User: The target is a MarR-family DNA-binding transcriptional regulator from Bacillota, possibly just one domain of it.

Its sequence is: MDELIGRSAEIIGLFCRQQTNVRKELPVRSSEMGALIFVERQAGQVTPLMLSAFFQISKPSVTTIIHSLVKKQFLRKIPSSSDGRSYSVELTPSGRALVSTMAEEYYRNLERLEEEMGEAEFALFINLMQKATDILGKKERRQ

The starting 63-residue minibinder is: GTEEIERRLVALFRFLFQAALRVDKADDDGFDNDDTRRLAIALPQALLIVYRQIKQVRRMAAQ

This is the structural model for those sequences.
């Protein structure tokens, strides 16, 4: 394992831990939270196929995430016609509140970072994240 | 332009989600160690940070 790669992963992990300051149990798993955030971005009507295609994961994996979130009452299913057993999902009020509450905490932490790093260093940090996004978002598929 | 920035942020969001799946799978398989636990705490926040940037970029594009 490349030592620099290992250090980078650890630094990223430590940063995110400090950013959240979340020590207590979350009501959802990391992937489940990602799915909730994606659904909120879509403003409601999201199908398992959309999740599978967007996240590039198998449909059984998506179904498992959706089932868990429906059981936890953060999502609900909306039956769809025509497409056999097709359905869409939407956030419940509890699901929307969960995303909003976490988002408010993150904004407060981001404002602290800008204040303490200064505008120039904070902007550089965001620009470097953008650069990483560009690199990772290009044709990186291994088939 | 703002569409390019949004596309890049969406790719980062997807990447972080893949990491979250690997952490959840490791937990399911019984590999609950300090590194996995730290990532499980960190990844939801990283996902939220990127999501809010996507929303902000979309608001700017809509104006």

What is the site like?

Model: It spans helices and loops, mixing hydrophobic side chains with serines and charged residues, and binder helices 1 and 2 lie against it. All structures and outcomes here are computed predictions, not experimental measurements.

User: Does the binder bind better with F17S?

Model: No, it is predicted to bind worse. In helix 1, Phe17 rests against target Ser31, Gly34, Phe55 and Ile57. With serine, the binder cannot be placed reliably, plausibly because so much nonpolar bulk is lost. The start remains the incumbent, the best design so far.

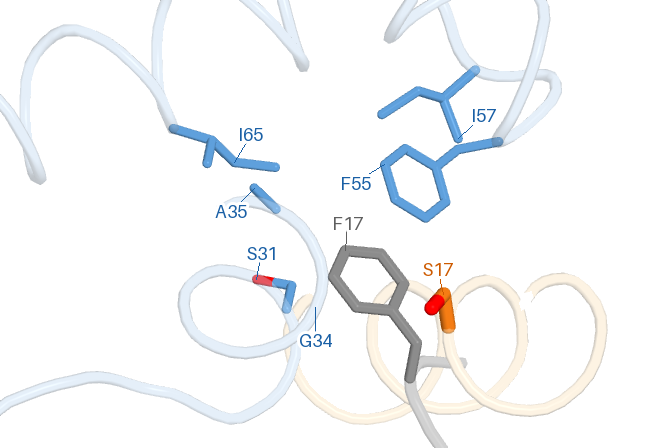
F17S, with the old side chain gray, the new one orange, and target residues including Ser31, Phe55 and Ile57 blue. The close-ups each come from a single predicted structure, whose polar contacts are dashed; the description keeps to bonds found in a majority of the models.

User: Would binding suffer with A20I?

Model: Yes, predicted binding suffers. Ala20 in helix 1 sits against target Ser30 and Ser31, and the mutant has no dependable modelled position. Branched isoleucine may be too large for that space.

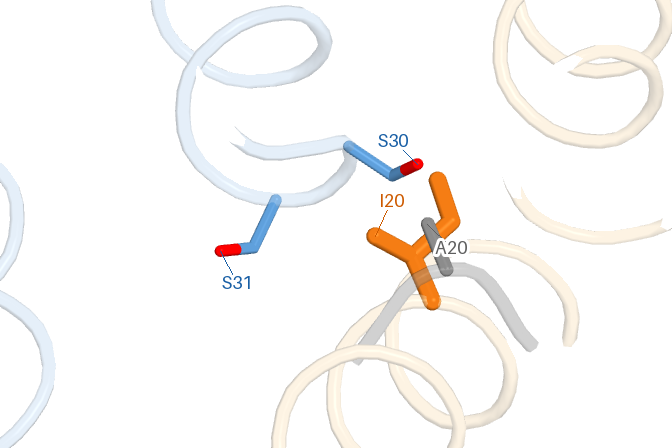
A20I beside target Ser30 and Ser31.

User: Does R14K make a better or a worse binder?

Model: Neither; it is predicted to be comparable. Arg14 in helix 1 touches target Phe54 and Gln56 and hydrogen-bonds to the Phe54 backbone. Lysine keeps only the Phe54 packing, suggesting the other contacts are dispensable. Arginine stays.

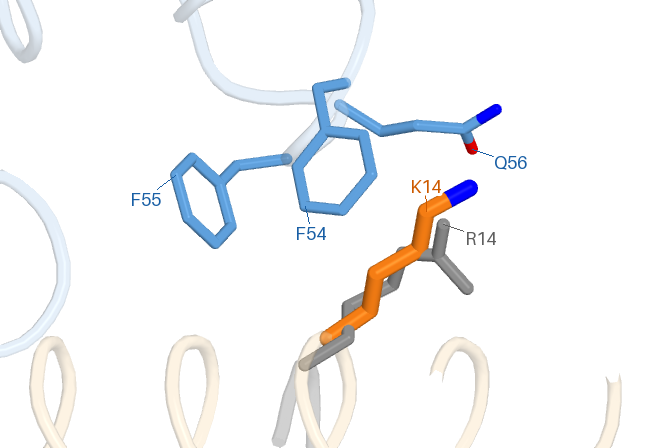
R14K near target Phe54, Phe55 and Gln56.

User: Compared with the incumbent, does P44V improve binding?

Model: Yes, modelled binding improves, making this mutant the incumbent. Pro44 in helix 2 contacts target Leu26, Ser30 and Met33, and valine keeps the last two. Target Ser30 gains hydrogen bonds with binder Ala20 and Asp24 while losing one with Ala40. Removing proline may regularize the helix and adjust the fit.

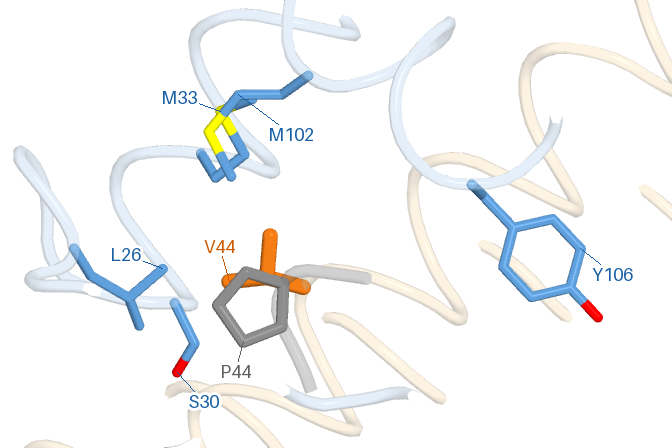
P44V among target Leu26, Ser30 and Met33.

User: Does R38M strengthen binding?

Model: No, predicted binding stays about the same. Arg38 in helix 2 lies against target Arg17, positive charge beside positive charge. Methionine keeps the contact without the charge, so the repulsion seems to cost little. Arg38 stays.

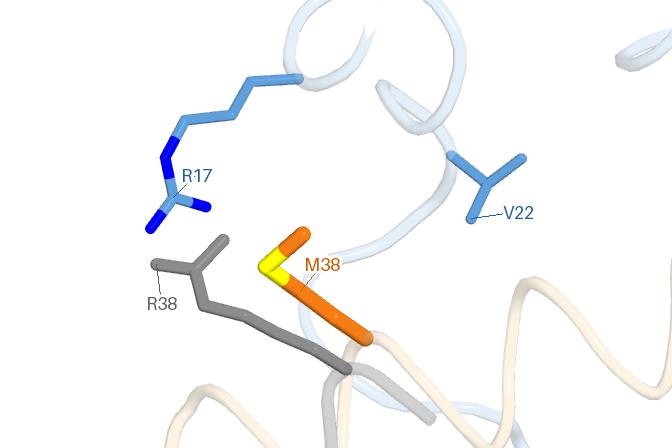
R38M near target Arg17 and Val22.

User: Is D27R expected to enhance or reduce affinity?

Model: It is expected to enhance it, and is carried forward. Neither the incumbent's aspartate nor the new arginine contacts the target steadily from this helix 1 position. Binder Gln18 gains a hydrogen bond to the target Gln56 backbone, but direct contacts don't explain the result.

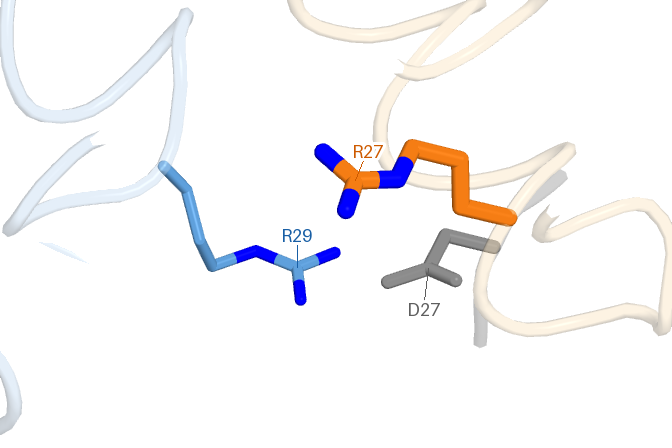
D27R with target Arg29.

User: Does this new incumbent bind better with F17S?

Model: No, predicted binding is again worse. Phe17 here touches target Ser31, Gly34, Ala35, Phe55 and Ile57, whereas serine reaches only Phe55. New hydrogen bonds from binder Arg38 to target Thr20 and Asn21 apparently cannot compensate.

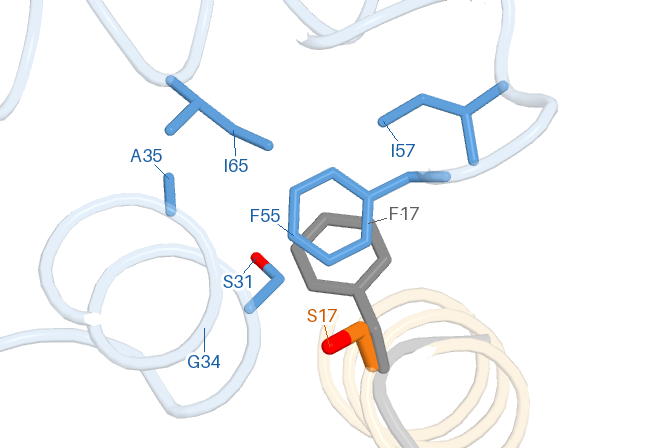
F17S among target Ser31, Gly34, Ala35, Phe55 and Ile57.

User: Would F13A hurt binding?

Model: No, binding is predicted to hold steady. Phe13 in helix 1 covers target Ile37, Phe54 and Phe55, while alanine meets only Phe54. Other contacts shift, and new salt bridges from binder Arg27 and Arg37 to target Glu25 may offset the loss. Phe13 stays.

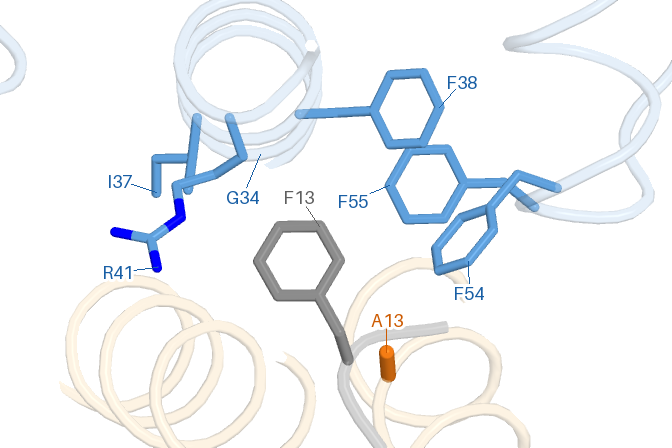
F13A facing target Ile37, Phe54 and Phe55.

User: Is the binder better or worse with I41E?

Model: Worse, by prediction. Both residues touch target Leu26 from helix 2. A carboxylate beside that nonpolar side chain probably pays for shedding water without gaining a charged partner.

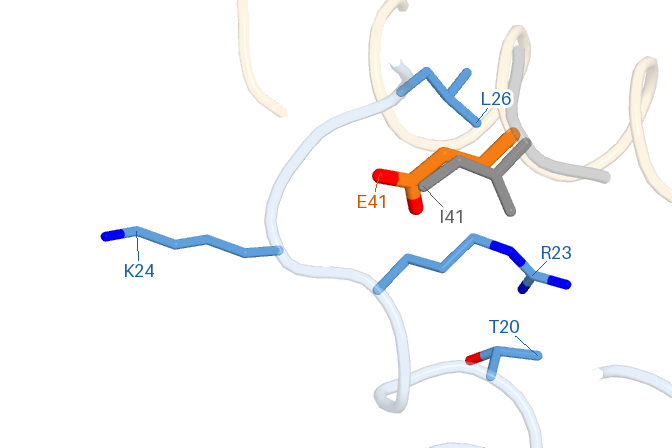
I41E near target Thr20, Arg23 and Leu26.

User: Does the K25I mutant improve on the incumbent?

Model: No, computed binding is on a par. Lysine and isoleucine both only graze target Arg29 from helix 1, so this position seems peripheral. Binder Arg14 loses its packing against target Phe54 at no apparent cost. Lys25 stays.

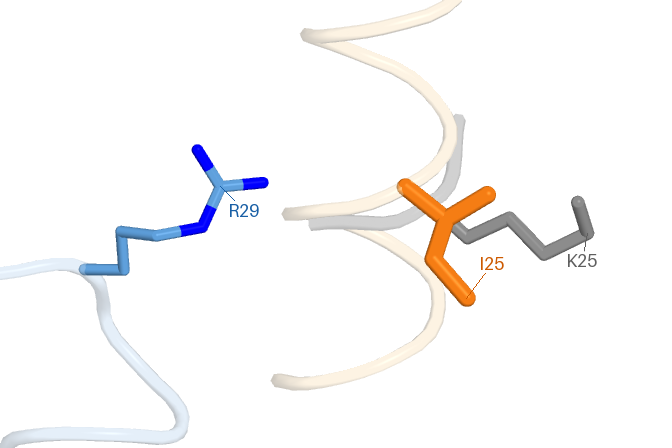
K25I beside target Arg29.

User: Does D24M strengthen binding?

Model: No, predicted binding gets far weaker. Asp24 in helix 1 forms a salt bridge with target Arg29 and hydrogen-bonds to the backbones and side chains of target Ser30 and Ser31. Methionine cannot reproduce that network, and the mutant's placement becomes uncertain, suggesting the carboxylate is an anchor.

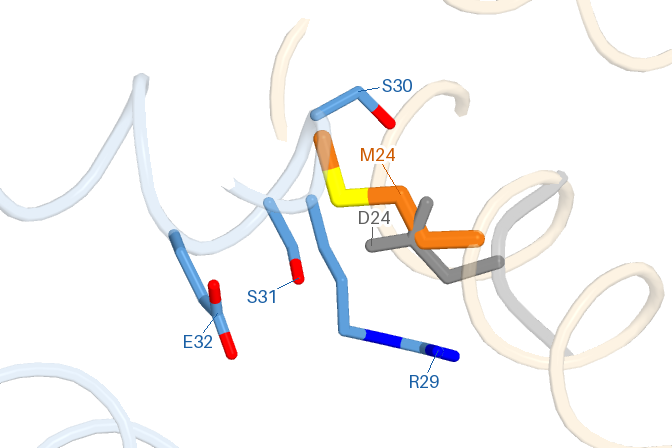
D24M, laid onto the earlier design's pose, with target Arg29, Ser30 and Ser31.

User: Should L47F raise or lower affinity?

Model: It is expected to do neither. Leu47 in helix 2 just brushes target Ser30, Gly34 and Ile37. Phenylalanine settles against the last two, but binder Phe17 loses contact with target Gly34 and Ala35, so gains and losses may cancel. Leu47 stays.

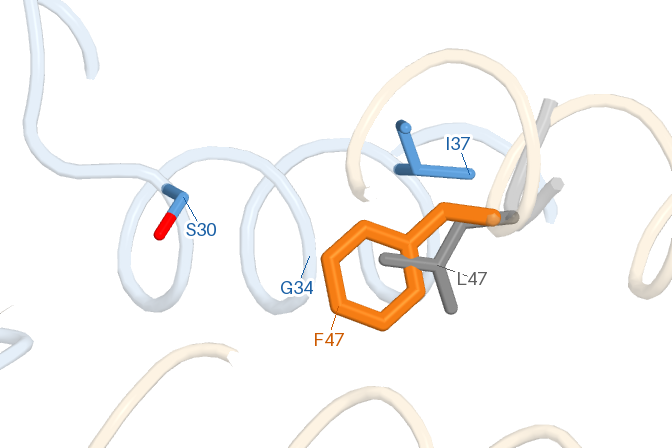
L47F near target Ser30, Gly34 and Ile37.

User: Does the binder bind better with L21Q?

Model: Yes, it is predicted to bind better and becomes the incumbent. Leu21 in helix 1 touches target Ser31 and Ile57, and glutamine keeps only Ser31. The benefit may be indirect: binder Arg27 and Asp35 gain salt bridges to target Glu25 and Arg17 respectively, and binder Arg37 hydrogen-bonds to the target Arg23 backbone. Binder Gln18, however, loses its bonds to the target backbone.

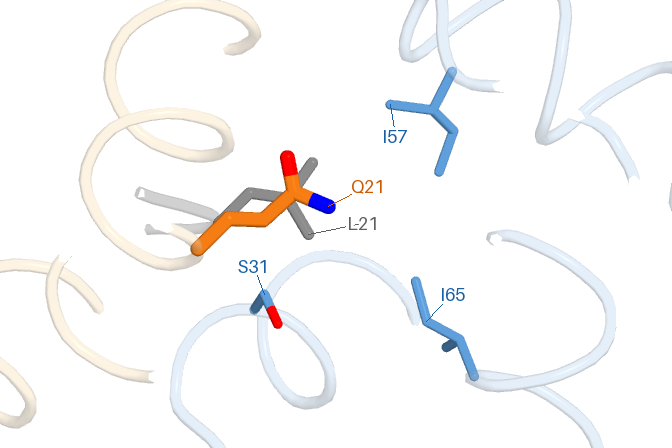
L21Q beside target Ser31, Ile57 and Ile65.

User: Would binding suffer with I49S?

Model: Yes, modelled binding suffers. Both residues contact target Tyr106 from helix 2, but serine offers the ring less nonpolar surface. That may explain the decline, along with lost salt bridges from binder Asp34 and Asp35 to target Arg17.

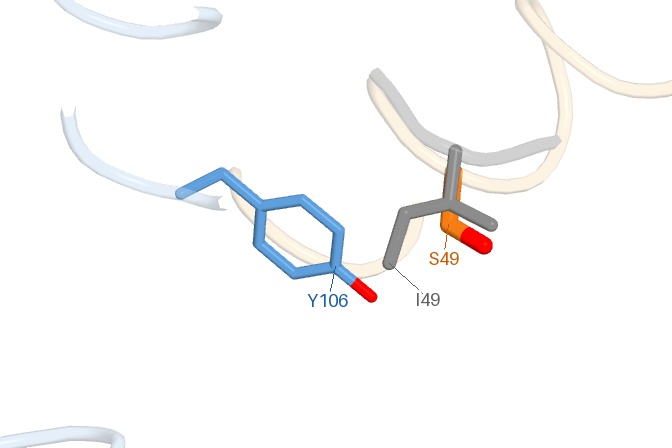
I49S against target Tyr106.

User: Does F17L give a better or a worse binder?

Model: A worse one, as modelled. Phe17 contacts target Ser31, Phe55 and Ile57, while leucine meets Gly34, Phe54 and Phe55. Since serine also fares worse, the ring's size and shape probably matter beyond hydrophobicity alone.

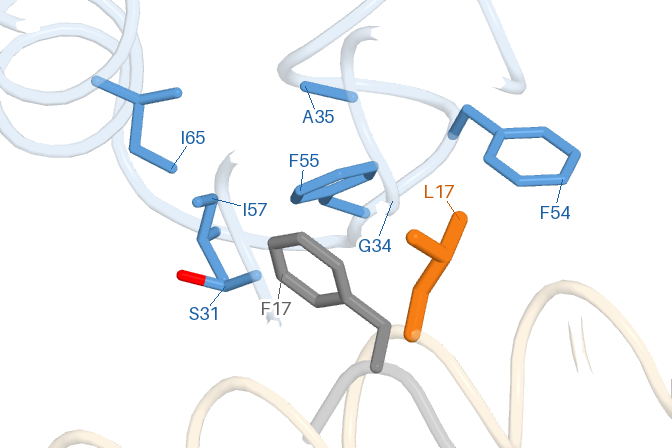
F17L among target Ser31, Gly34, Phe54, Phe55 and Ile57.

User: Against the incumbent, is binding improved by R37H?

Model: No, predicted binding declines. Arg37 in helix 2 hydrogen-bonds to the target's loop backbone at Arg23 and Lys24 and lies along Lys24 and Glu25. Histidine bonds to target Val22 and Lys24 but packs only against Val22, and the binder's salt bridges to target Glu25 and Arg17 vanish. Arginine's reach and charge may suit this loop better.

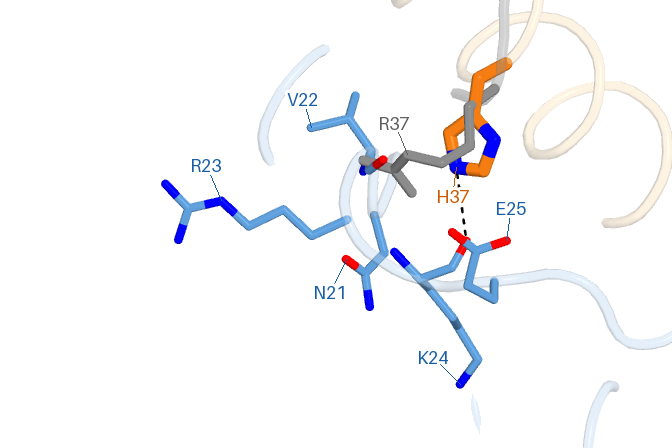
R37H alongside target Val22, Arg23, Lys24 and Glu25.

User: Does Q45D strengthen binding?

Model: No, computed binding weakens. Gln45 in helix 2 touches target Tyr106 and hydrogen-bonds to the target Gln19 backbone. Aspartate keeps Tyr106 but trades the bond for a salt bridge with target Arg23, while bridges elsewhere to target Glu25 and Arg17 disappear. The new charge pair apparently fails to repay those losses.

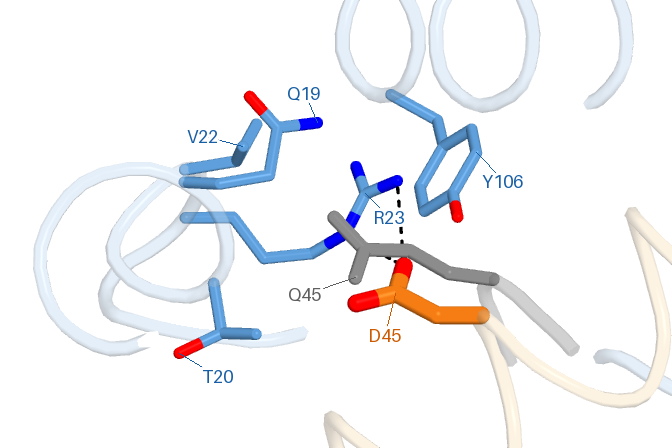
Q45D near target Gln19, Arg23 and Tyr106.

User: Which design is best overall?

Model: The incumbent carrying P44V, D27R and L21Q. It is predicted to bind far better than the start, with a confidently modelled interface.

Its sequence is: GTEEIERRLVALFRFLFQAAQRVDKARDDGFDNDDTRRLAIALVQALLIVYRQIKQVRRMAAQ

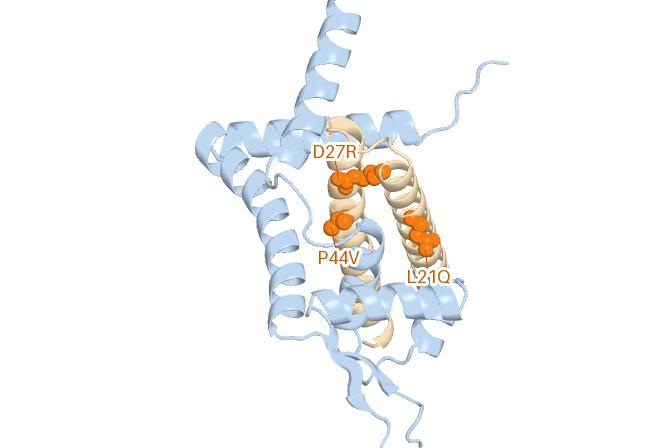
The final complex, with the target pale blue, the binder pale orange and side chains that differ from the start as orange spheres.

User: What does this target want from a binder?

Model: On helix 1, the predictions favor aspartate at 24 for target Arg29, Ser30 and Ser31, phenylalanine at 17 against target Phe55 and Ile57, and a small residue at 20. Binder Gln21 and Arg27 are favored too, perhaps indirectly.

On helix 2, they favor valine over proline at 44, and hydrophobic side chains at 41 and 49 for target Leu26 and Tyr106. Long hydrogen-bond donors, Arg37 and Gln45, suit the target's backbone.

Binder positions 13, 14, 25, 38 and 47 tolerate the mutations tried. The predictions argue against shrinking 17, enlarging 20, putting acids at 41 or 45, shortening 37 or 49 and, above all, removing the carboxylate at 24.